# Side-chain replacements in an antibody Fv against a bacterial glyoxalase

The target was a bacterial glyoxalase: MKIDHIAMYVNDLDAAKGFFTTYFGAQPGELYHNRKTGFRSYFLRFSDGARLELMQKPGTADAGKPPARTGYIHLALSVGSAEAVDALTARLRGDGYKVLSGPRTTGDGYYESCVLGIEGNQVEITV

The starting Fv, numbered sequentially along each chain, was: VH: QITLKESGPTLVKPTQTLTLTCTFSGFSLSESRIIASWIRQPPGKALEWLASIFSEDTKKYNPSLKSRLTVTKDTSKNQVVLTMTNMDPVDTATYYCARIEARQGYYWGQGTLVTVSS VL: DIQMTQSPSSLSTSVGDRVTITCRASQDDNPYPAWYQQKPGKAPKLLIYDTSNLRSGVASRFSGSGSGTDFTFTISSLQPEDVATYFCQQDRYGIWTFGQGTKLEIK

Predicted structure:
């Protein structure tokens, strides 16, 4: 058993696609568009593993994202090395994204940073 | 079962190069995702971090000592090695190695006292 | 370069007393300090990580809290075996910084 993909609704599909392609090297597939419902999506592939599906649909509510909530809280992306964690975190900070923590070694032993990414969604950047 | 042991000289003359080895038992460096770190403590003083090496070979150094430090690993011997050049009496300290592994926690060696004097 | 300023440098109090030790980070980079206990001749022992998380097997009388640049380590009721030196520590970009230590003694 493996995770095939994880999905998220976004308000701005093209901006969200741009975020993951620019900073994480995501490879987007073709746009899917259901013209009857207005649903649109991209599947994003990374070098290995599960895909990320970005979705947009008219009428989708954008609820608040408090840090102490139930449900999926962040996406964690392995970038291969501590040097890469540092460089990407510094780049994101320099481009105006809020770094919530790190880079640092967490108490449970991961070297990572946490960044508030596109539309306030948390992204962990780890080795 | 997992243990760390610092080894190397206990007495070094000023200007000499110190080489310390941390030997790991109970697991393999080639098969583990770890951070190995070197920390020292002069007698009666605070802990001072020196260097860390990640399993993917990223190396981090204390900025004030970077020109004097080299950390490497030898996965065939299950060892991490610290080299510190141009030793001085102020470098007299207990030298510790430590490892951090996800969900395995923090492990410190017992330390080795290195005295720098003529 | 991040500095961790710890206070007090030493503390003498009685068994059963509440002990408070503070650490101040020189910059507000949203730090998550750790706290260590060190007894004479021994390696440091991690008690608290990520500001407030107790390491498994550590007594519940130990706690940590704080935000911004000001962080606190507390022993709710001092026990004789708590005589030690305590250090705070931060990791930023893989560079570790320790506080200078607080030597805790019993009157």
């Amino acid at each position: 058993m493996k995770i095939d993909h994880i999905a998220m609704y976004v308000n701005d599909l093209d901006a969200a696609k741009g975020f993951f392609t620019t900073y994480f090297g995501a490879q987007p597939g073709e746009l899917y568009h259901n013209r009857k419902t207005g649903f649109r999506s991209y599947f994003l592939r990374f070098s290995d593993g599960a895909r990320l599906e970005l979705m947009q649909k008219p009428g989708t509510a954008d609820a608040g994202k408090p840090p102490a909530r139930t449900g999926y809280i962040h996406l964690a992306l392995s970038v291969g090395s501590a040097e890469a964690v540092d460089a990407l975190t510094a780049r994101l900070r320099g481009d105006g994204y809020k770094v919530l923590s790190g880079p640092r070694t967490t108490g449970d032993g991961y070297y990572e940073s946490c960044v508030l990414g596109i539309e306030g969604n948390q992204v962990e950047i780890t080795v | 079962q997992i243990t760390l042991k610092e080894s190397g000289p206990t007495l070094v003359k000023p200007t000499q190069t110190l080489t310390l080895t941390c030997t790991f038992s109970g697991f393999s460096l080639s098969e583990s995702r770890i951070i190995a770190s070197w920390i020292r403590q002069p007698p009666g003083k605070a802990l001072e971090w020196l260097a860390s090496i990640f399993s993917e070979d990223t190396k981090k150094y204390n900025p004030s000592l970077k020109s004097r430090l080299t950390v490497t690993k030898d996965t065939s011997k299950n060892q991490v090695v610290l080299t510190m050049t141009n030793m001085d009496p102020v470098d007299t300290a207990t030298y510790y190695c430590a490892r951090i592994e996800a969900r395995q926690g923090y492990y410190w060696g017992q330390g080795t006292l290195v005295t720098v004097s003529s | 370069d991040i500095q961790m300023t710890q206070s007090p440098s030493s503390l003498s109090t009685s068994v059963g007393d509440r002990v408070t030790i503070t650490c101040r980070a020189s910059q507000d980079d949203n730090p998550y300090p750790a706290w260590y206990q060190q007894k004479p001749g021994k390696a440091p022992k991690l008690l608290i990580y990520d500001t407030s998380n107790l390491r498994s097997g550590v007594a519940s009388r130990f706690s940590g809290s704080g935000s911004g640049t000001d962080f606190t380590f507390t022993i709710s009721s001092l026990q004789p075996e708590d005589v030690a030196t305590y250090f705070c520590q931060q990791d930023r970009y893989g560079i570790w910084t320790f506080g200078q230590g607080t030597k805790l003694e019993i009157k």

All structures and binding changes came from a model's prediction and assessment of each variant's interface, and none was measured.

## Heavy T58L

The first candidate, heavy T58L, was strongly disfavored by the calculation, so the starting Fv remained the working design. In CDR-H2, the threonine had rested against A82 and E83 in a target helix. With leucine, the model could not place the antibody reliably. A small, polar side chain may suit this spot better than a larger hydrophobic one.

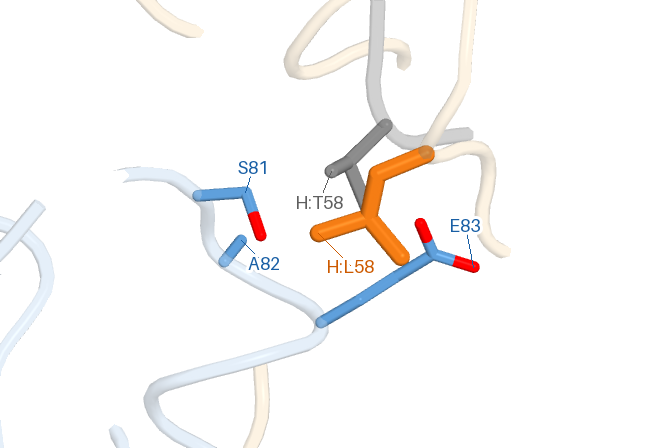
Heavy T58L overlaid on the earlier pose, with the old side chain gray, the new one orange and target S81, A82 and E83 blue. Dashes in these pictures mark polar contacts in a single prediction; some don't hold up in repeat predictions, and the text doesn't count them.

## Heavy Y106T, light Y32A and light R92Y

Predicted binding was stronger with heavy Y106T, light Y32A and light R92Y, and all three entered the working design. In CDR-L3, light R92 had held a positive charge near target R93, whereas the tyrosine hydrogen-bonded to that arginine. In CDR-L1, light A32 kept the former tyrosine's contact with target R104 but not with S101, and light N30 gained a hydrogen bond to the target V99 backbone. Heavy Y106 in CDR-H3 had only grazed the target, and threonine made no consistent contact. Relief of charge repulsion was a plausible cause, although no replacement was tested alone.

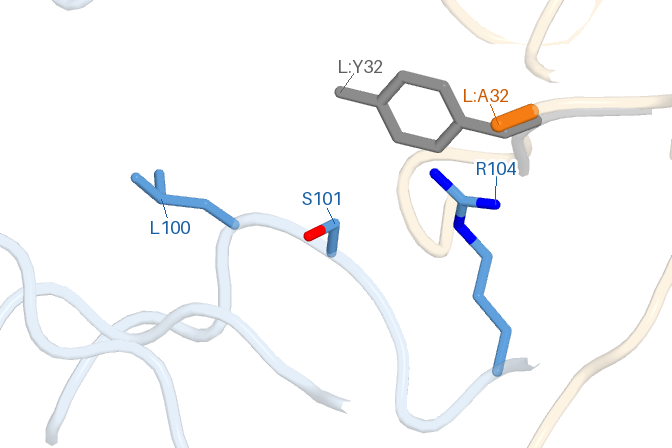
Light Y32A with target L100, S101 and R104.

## Heavy E101Y, light N30F and light G94Y

A candidate combining heavy E101Y, light N30F and light G94Y was far less likely to bind, by the model, and was dropped. Light N30 had hydrogen-bonded to the backbone of target V99 and L100, and the light G94 backbone to target Y111. Heavy E101 had been marginal to the interface. The new complex had no dependable geometry. Phenylalanine cannot reproduce asparagine's hydrogen bonds, and tyrosine may not fit in place of glycine, but these effects could not be separated.

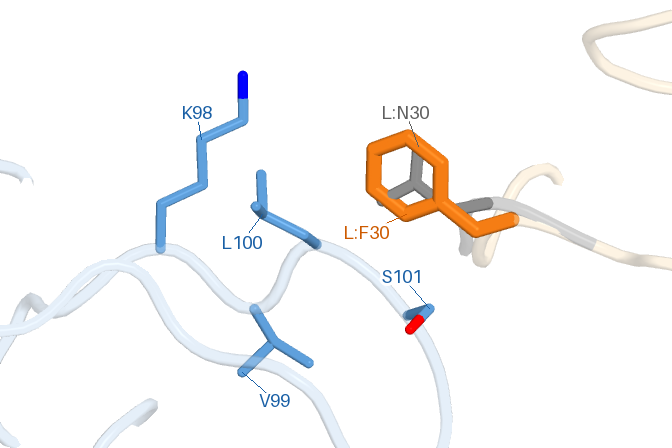
Light N30F with target K98, V99, L100 and S101.

## Light D91M

Light D91M was predicted to be highly deleterious and was not kept. This CDR-L3 aspartate had lain against target R104 while hydrogen-bonding to the backbone and side chain of T105. Methionine left the binding mode uncertain, possibly because it deprived those polar groups of a suitable partner.

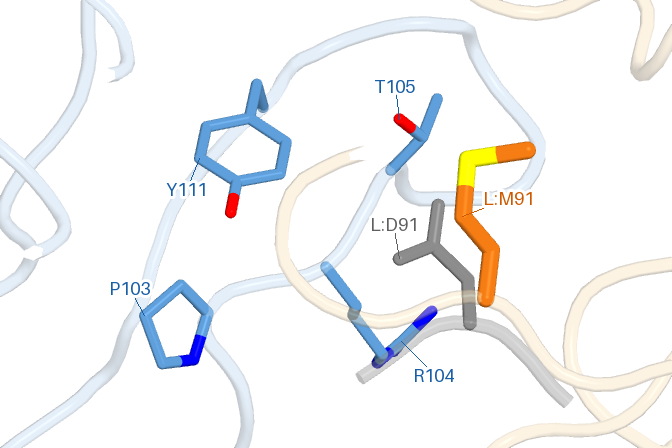
Light D91M overlaid on the earlier pose, with target P103, R104, T105 and Y111.

## Heavy E56F

With heavy E56F, predicted binding was much weaker, and the working design stood. The CDR-H2 glutamate had touched target S81 and hydrogen-bonded to the A82 backbone. No trustworthy arrangement emerged for phenylalanine. Backbone amides at the start of a helix often favor a carboxylate, which may explain why a nonpolar ring was a poor substitute.

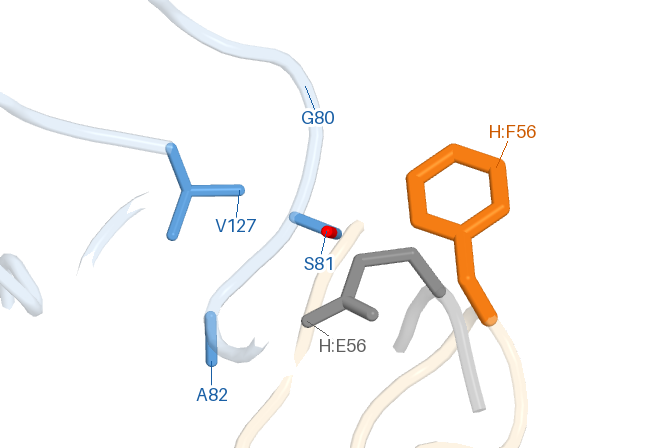
Heavy E56F overlaid on the earlier pose, with target G80, S81, A82 and V127.

## Heavy R103G

Heavy R103G was predicted to be neutral and was not adopted. This CDR-H3 arginine had formed a backbone-to-backbone hydrogen bond with target D108, and glycine preserved it. Such a bond needs no side chain, which probably accounted for the tolerance.

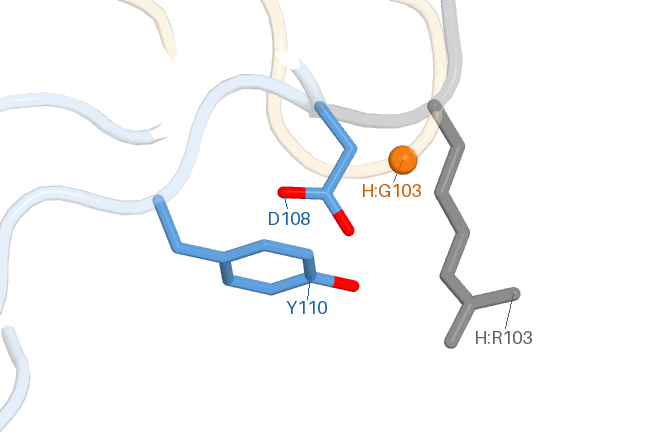
Heavy R103G with target D108 and Y110.

## Heavy A102F

The calculation showed no clear preference for or against heavy A102F, so alanine stayed. Within CDR-H3, alanine had sat against target Y110, while phenylalanine only brushed G107. The larger ring added no substantial packing, and the loss of the Y110 contact carried no evident net cost.

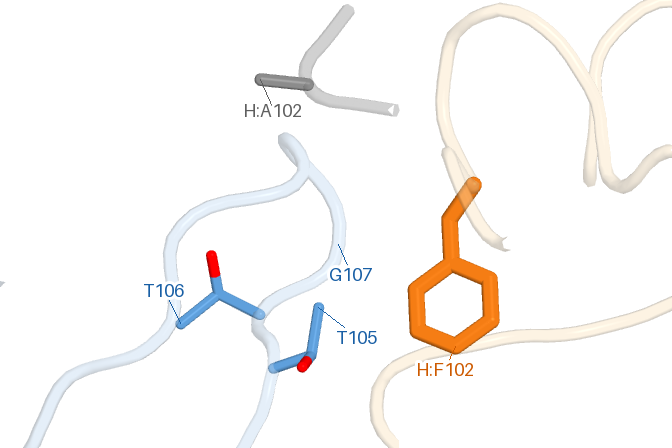
Heavy A102F, with the old binder overlaid on the new pose, beside target T105, T106 and G107.

## Light D91Q

The light D91Q candidate was predicted to bind much more weakly and was set aside. Glutamine retained the contact with target R104 and the hydrogen bonds to T105, and also packed against T105. Elsewhere, hydrogen bonds from heavy T58 to the target E83 backbone and from light N30 to the V99 backbone disappeared.

The local contacts did not explain so large a drop. Methionine and glutamine are both longer than aspartate and uncharged, suggesting that short reach, negative charge beside target R104, or both mattered here.

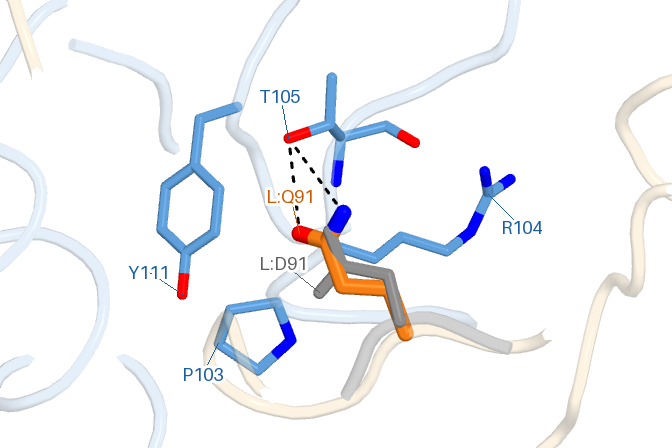
Light D91Q with target P103, R104, T105 and Y111.

## Heavy R33I, heavy F54Y and light G94V

Together, heavy R33I, heavy F54Y and light G94V were strongly disfavored by the calculation, and none was retained. Heavy R33 in CDR-H1 had scarcely reached target V127, heavy F54 had packed against A82 and Y111, and the light G94 backbone had bonded to Y111. The model found no convincing placement for the candidate. Crowding near target Y111 was one possibility. Both candidates that replaced light G94 fared badly, but each carried other replacements, leaving glycine's role unproven.

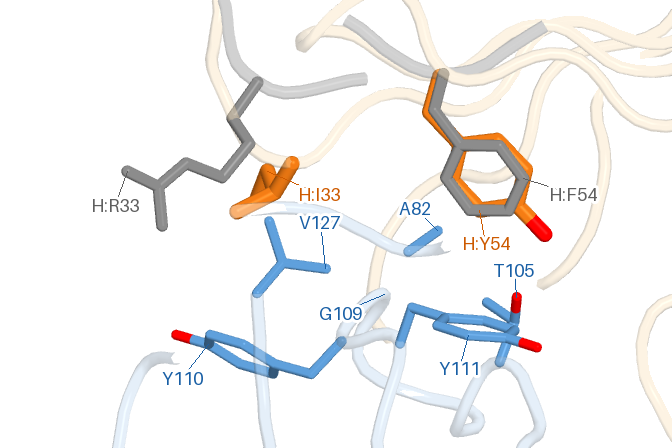
Heavy F54Y and heavy R33I with target A82, T105, G109, Y110, Y111 and V127.

## Heavy E101K

Heavy E101K was predicted to be beneficial and joined the working design. Like the glutamate, the lysine in CDR-H3 made only glancing contact with target D108 and G109. Heavy R33 gained a hydrogen bond to target T126, while heavy I100 lost its packing against T105. Reversing the charge near the acidic D108 may have helped, since electrostatic effects do not require close packing.

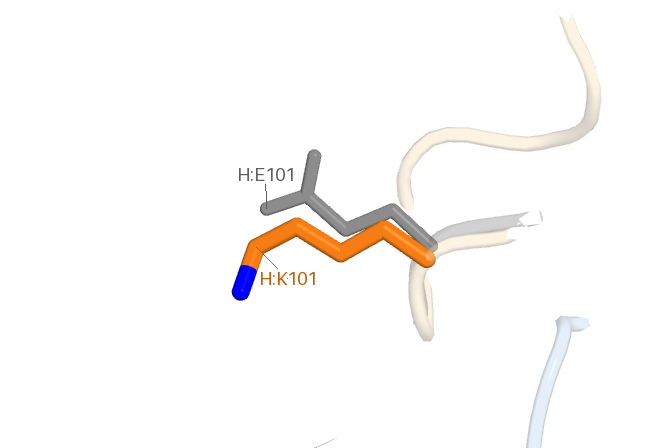
Heavy E101K, with no target residue near enough to be drawn.

## Light Y49T

Light Y49T made the antibody more likely to bind, by the model, and was carried forward. This framework position contacted target G107 with either side chain. The differences appeared in CDR-H3, where heavy I100 regained its packing against target T105 and heavy R103 settled against D108. The smaller residue may have let the neighboring loops fit together more closely.

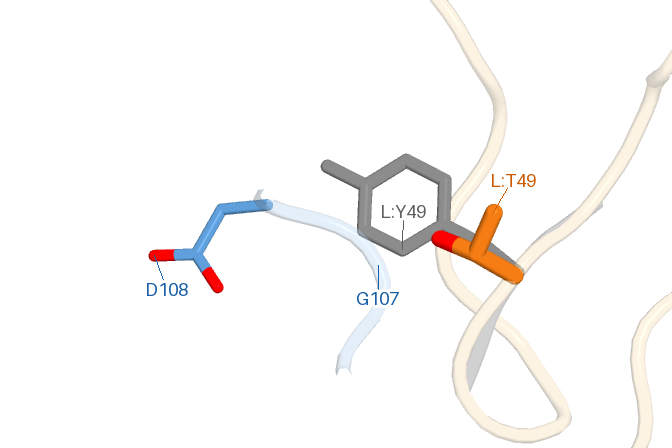
Light Y49T with target G107 and D108.

## Light N30Q

Predicted binding was essentially unchanged by light N30Q, and asparagine was kept. Glutamine still lay against target L100 but lacked the hydrogen bond to its backbone. That bond appeared dispensable when a similar polar side chain maintained the packing.

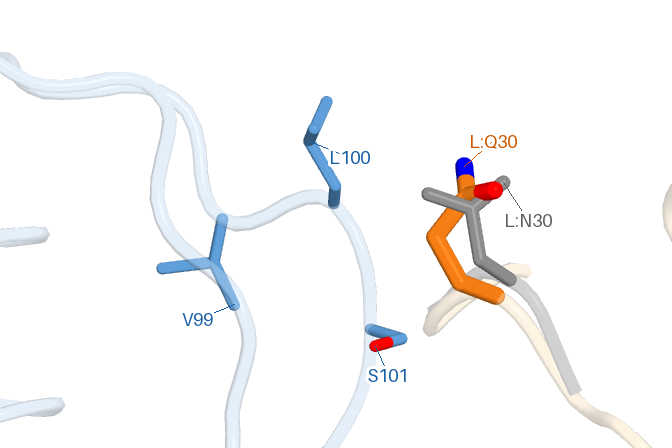
Light N30Q with target V99, L100 and S101.

## Heavy R103G in the updated working design

Retested alongside heavy K101 and light T49, heavy R103G was again predicted to be neutral and was left out. Glycine preserved the backbone bond to target D108 but gave up arginine's packing against D108 and Y110. Heavy A102 gained a backbone bond to target G109, and heavy R33 lost its bond to T126. These changes may have been minor or may have offset one another.

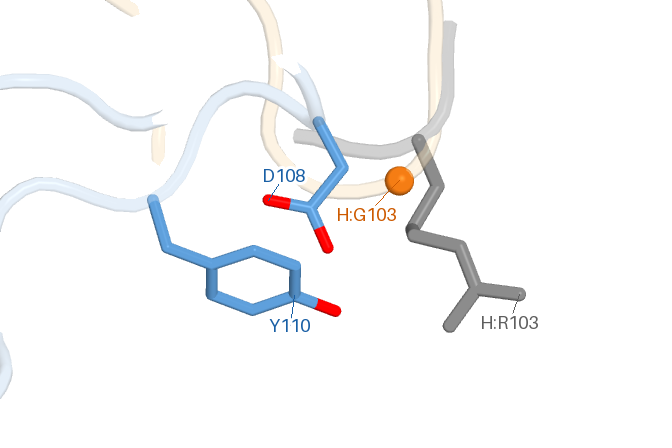
Heavy R103G beside target D108 and Y110.

## Light Y93G

The light Y93G candidate was predicted to bind more weakly, so tyrosine remained. This CDR-L3 residue had packed against target D86 and P103. Glycine kept the backbone bond to P103 and added one to Y111, but the packing vanished, as did the contact between light A32 and target R104. In contrast to heavy R103, this side chain seemed to contribute something that backbone bonds could not replace.

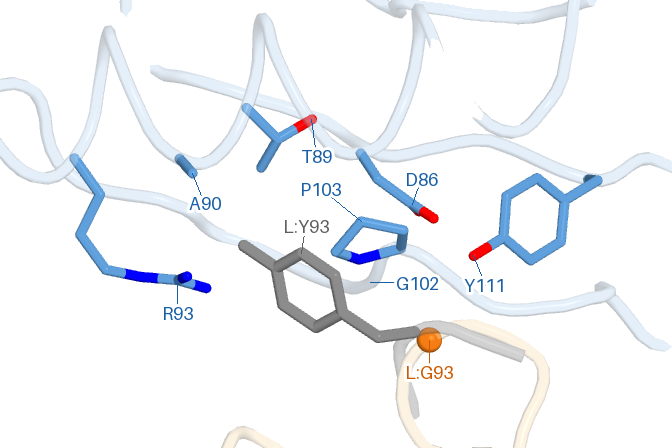
Light Y93G with target D86, T89, A90, R93, G102, P103 and Y111.

## The final design and the target's preferences

The best design combined heavy E101K and Y106T with light Y32A, Y49T and R92Y. Its interface was confidently modelled, and its predicted binding was far stronger than that of the starting Fv.

Its sequence was: VH: QITLKESGPTLVKPTQTLTLTCTFSGFSLSESRIIASWIRQPPGKALEWLASIFSEDTKKYNPSLKSRLTVTKDTSKNQVVLTMTNMDPVDTATYYCARIKARQGTYWGQGTLVTVSS VL: DIQMTQSPSSLSTSVGDRVTITCRASQDDNPAPAWYQQKPGKAPKLLITDTSNLRSGVASRFSGSGSGTDFTFTISSLQPEDVATYFCQQDYYGIWTFGQGTKLEIK

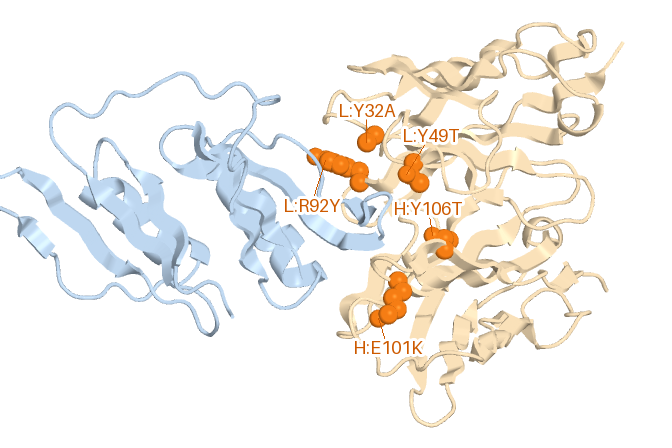
The whole final complex, with the target pale blue, the binder pale orange and side chains that differ from the start as orange spheres.

The predictions favored a short acidic residue at light 91, facing target R104 and T105, and tyrosine over glycine at light 93, against D86 and P103. At the target helix beginning with A82, they favored the hydrogen-bonding heavy E56 and the small, polar heavy T58. Salt bridges from light D50 to target R104 and heavy K60 to target D86 also supported the modelled interface, as did hydrophobic packing by heavy I35, F54 and I100, although none of these was varied alone.

Around this core, the calculation preferred lysine at heavy 101, near target D108, and the compact threonine at light 49. An uncharged hydrogen-bonding partner for target R93 at light 92 was favored as part of a set with smaller residues at light 32 and heavy 106. Heavy 102, heavy 103 and light 30 tolerated the single replacements tried. The predictions argued against longer, neutral residues at light 91, bulky hydrophobic ones at heavy 56 and 58, removal of the light Y93 side chain and, less certainly, replacement of light G94.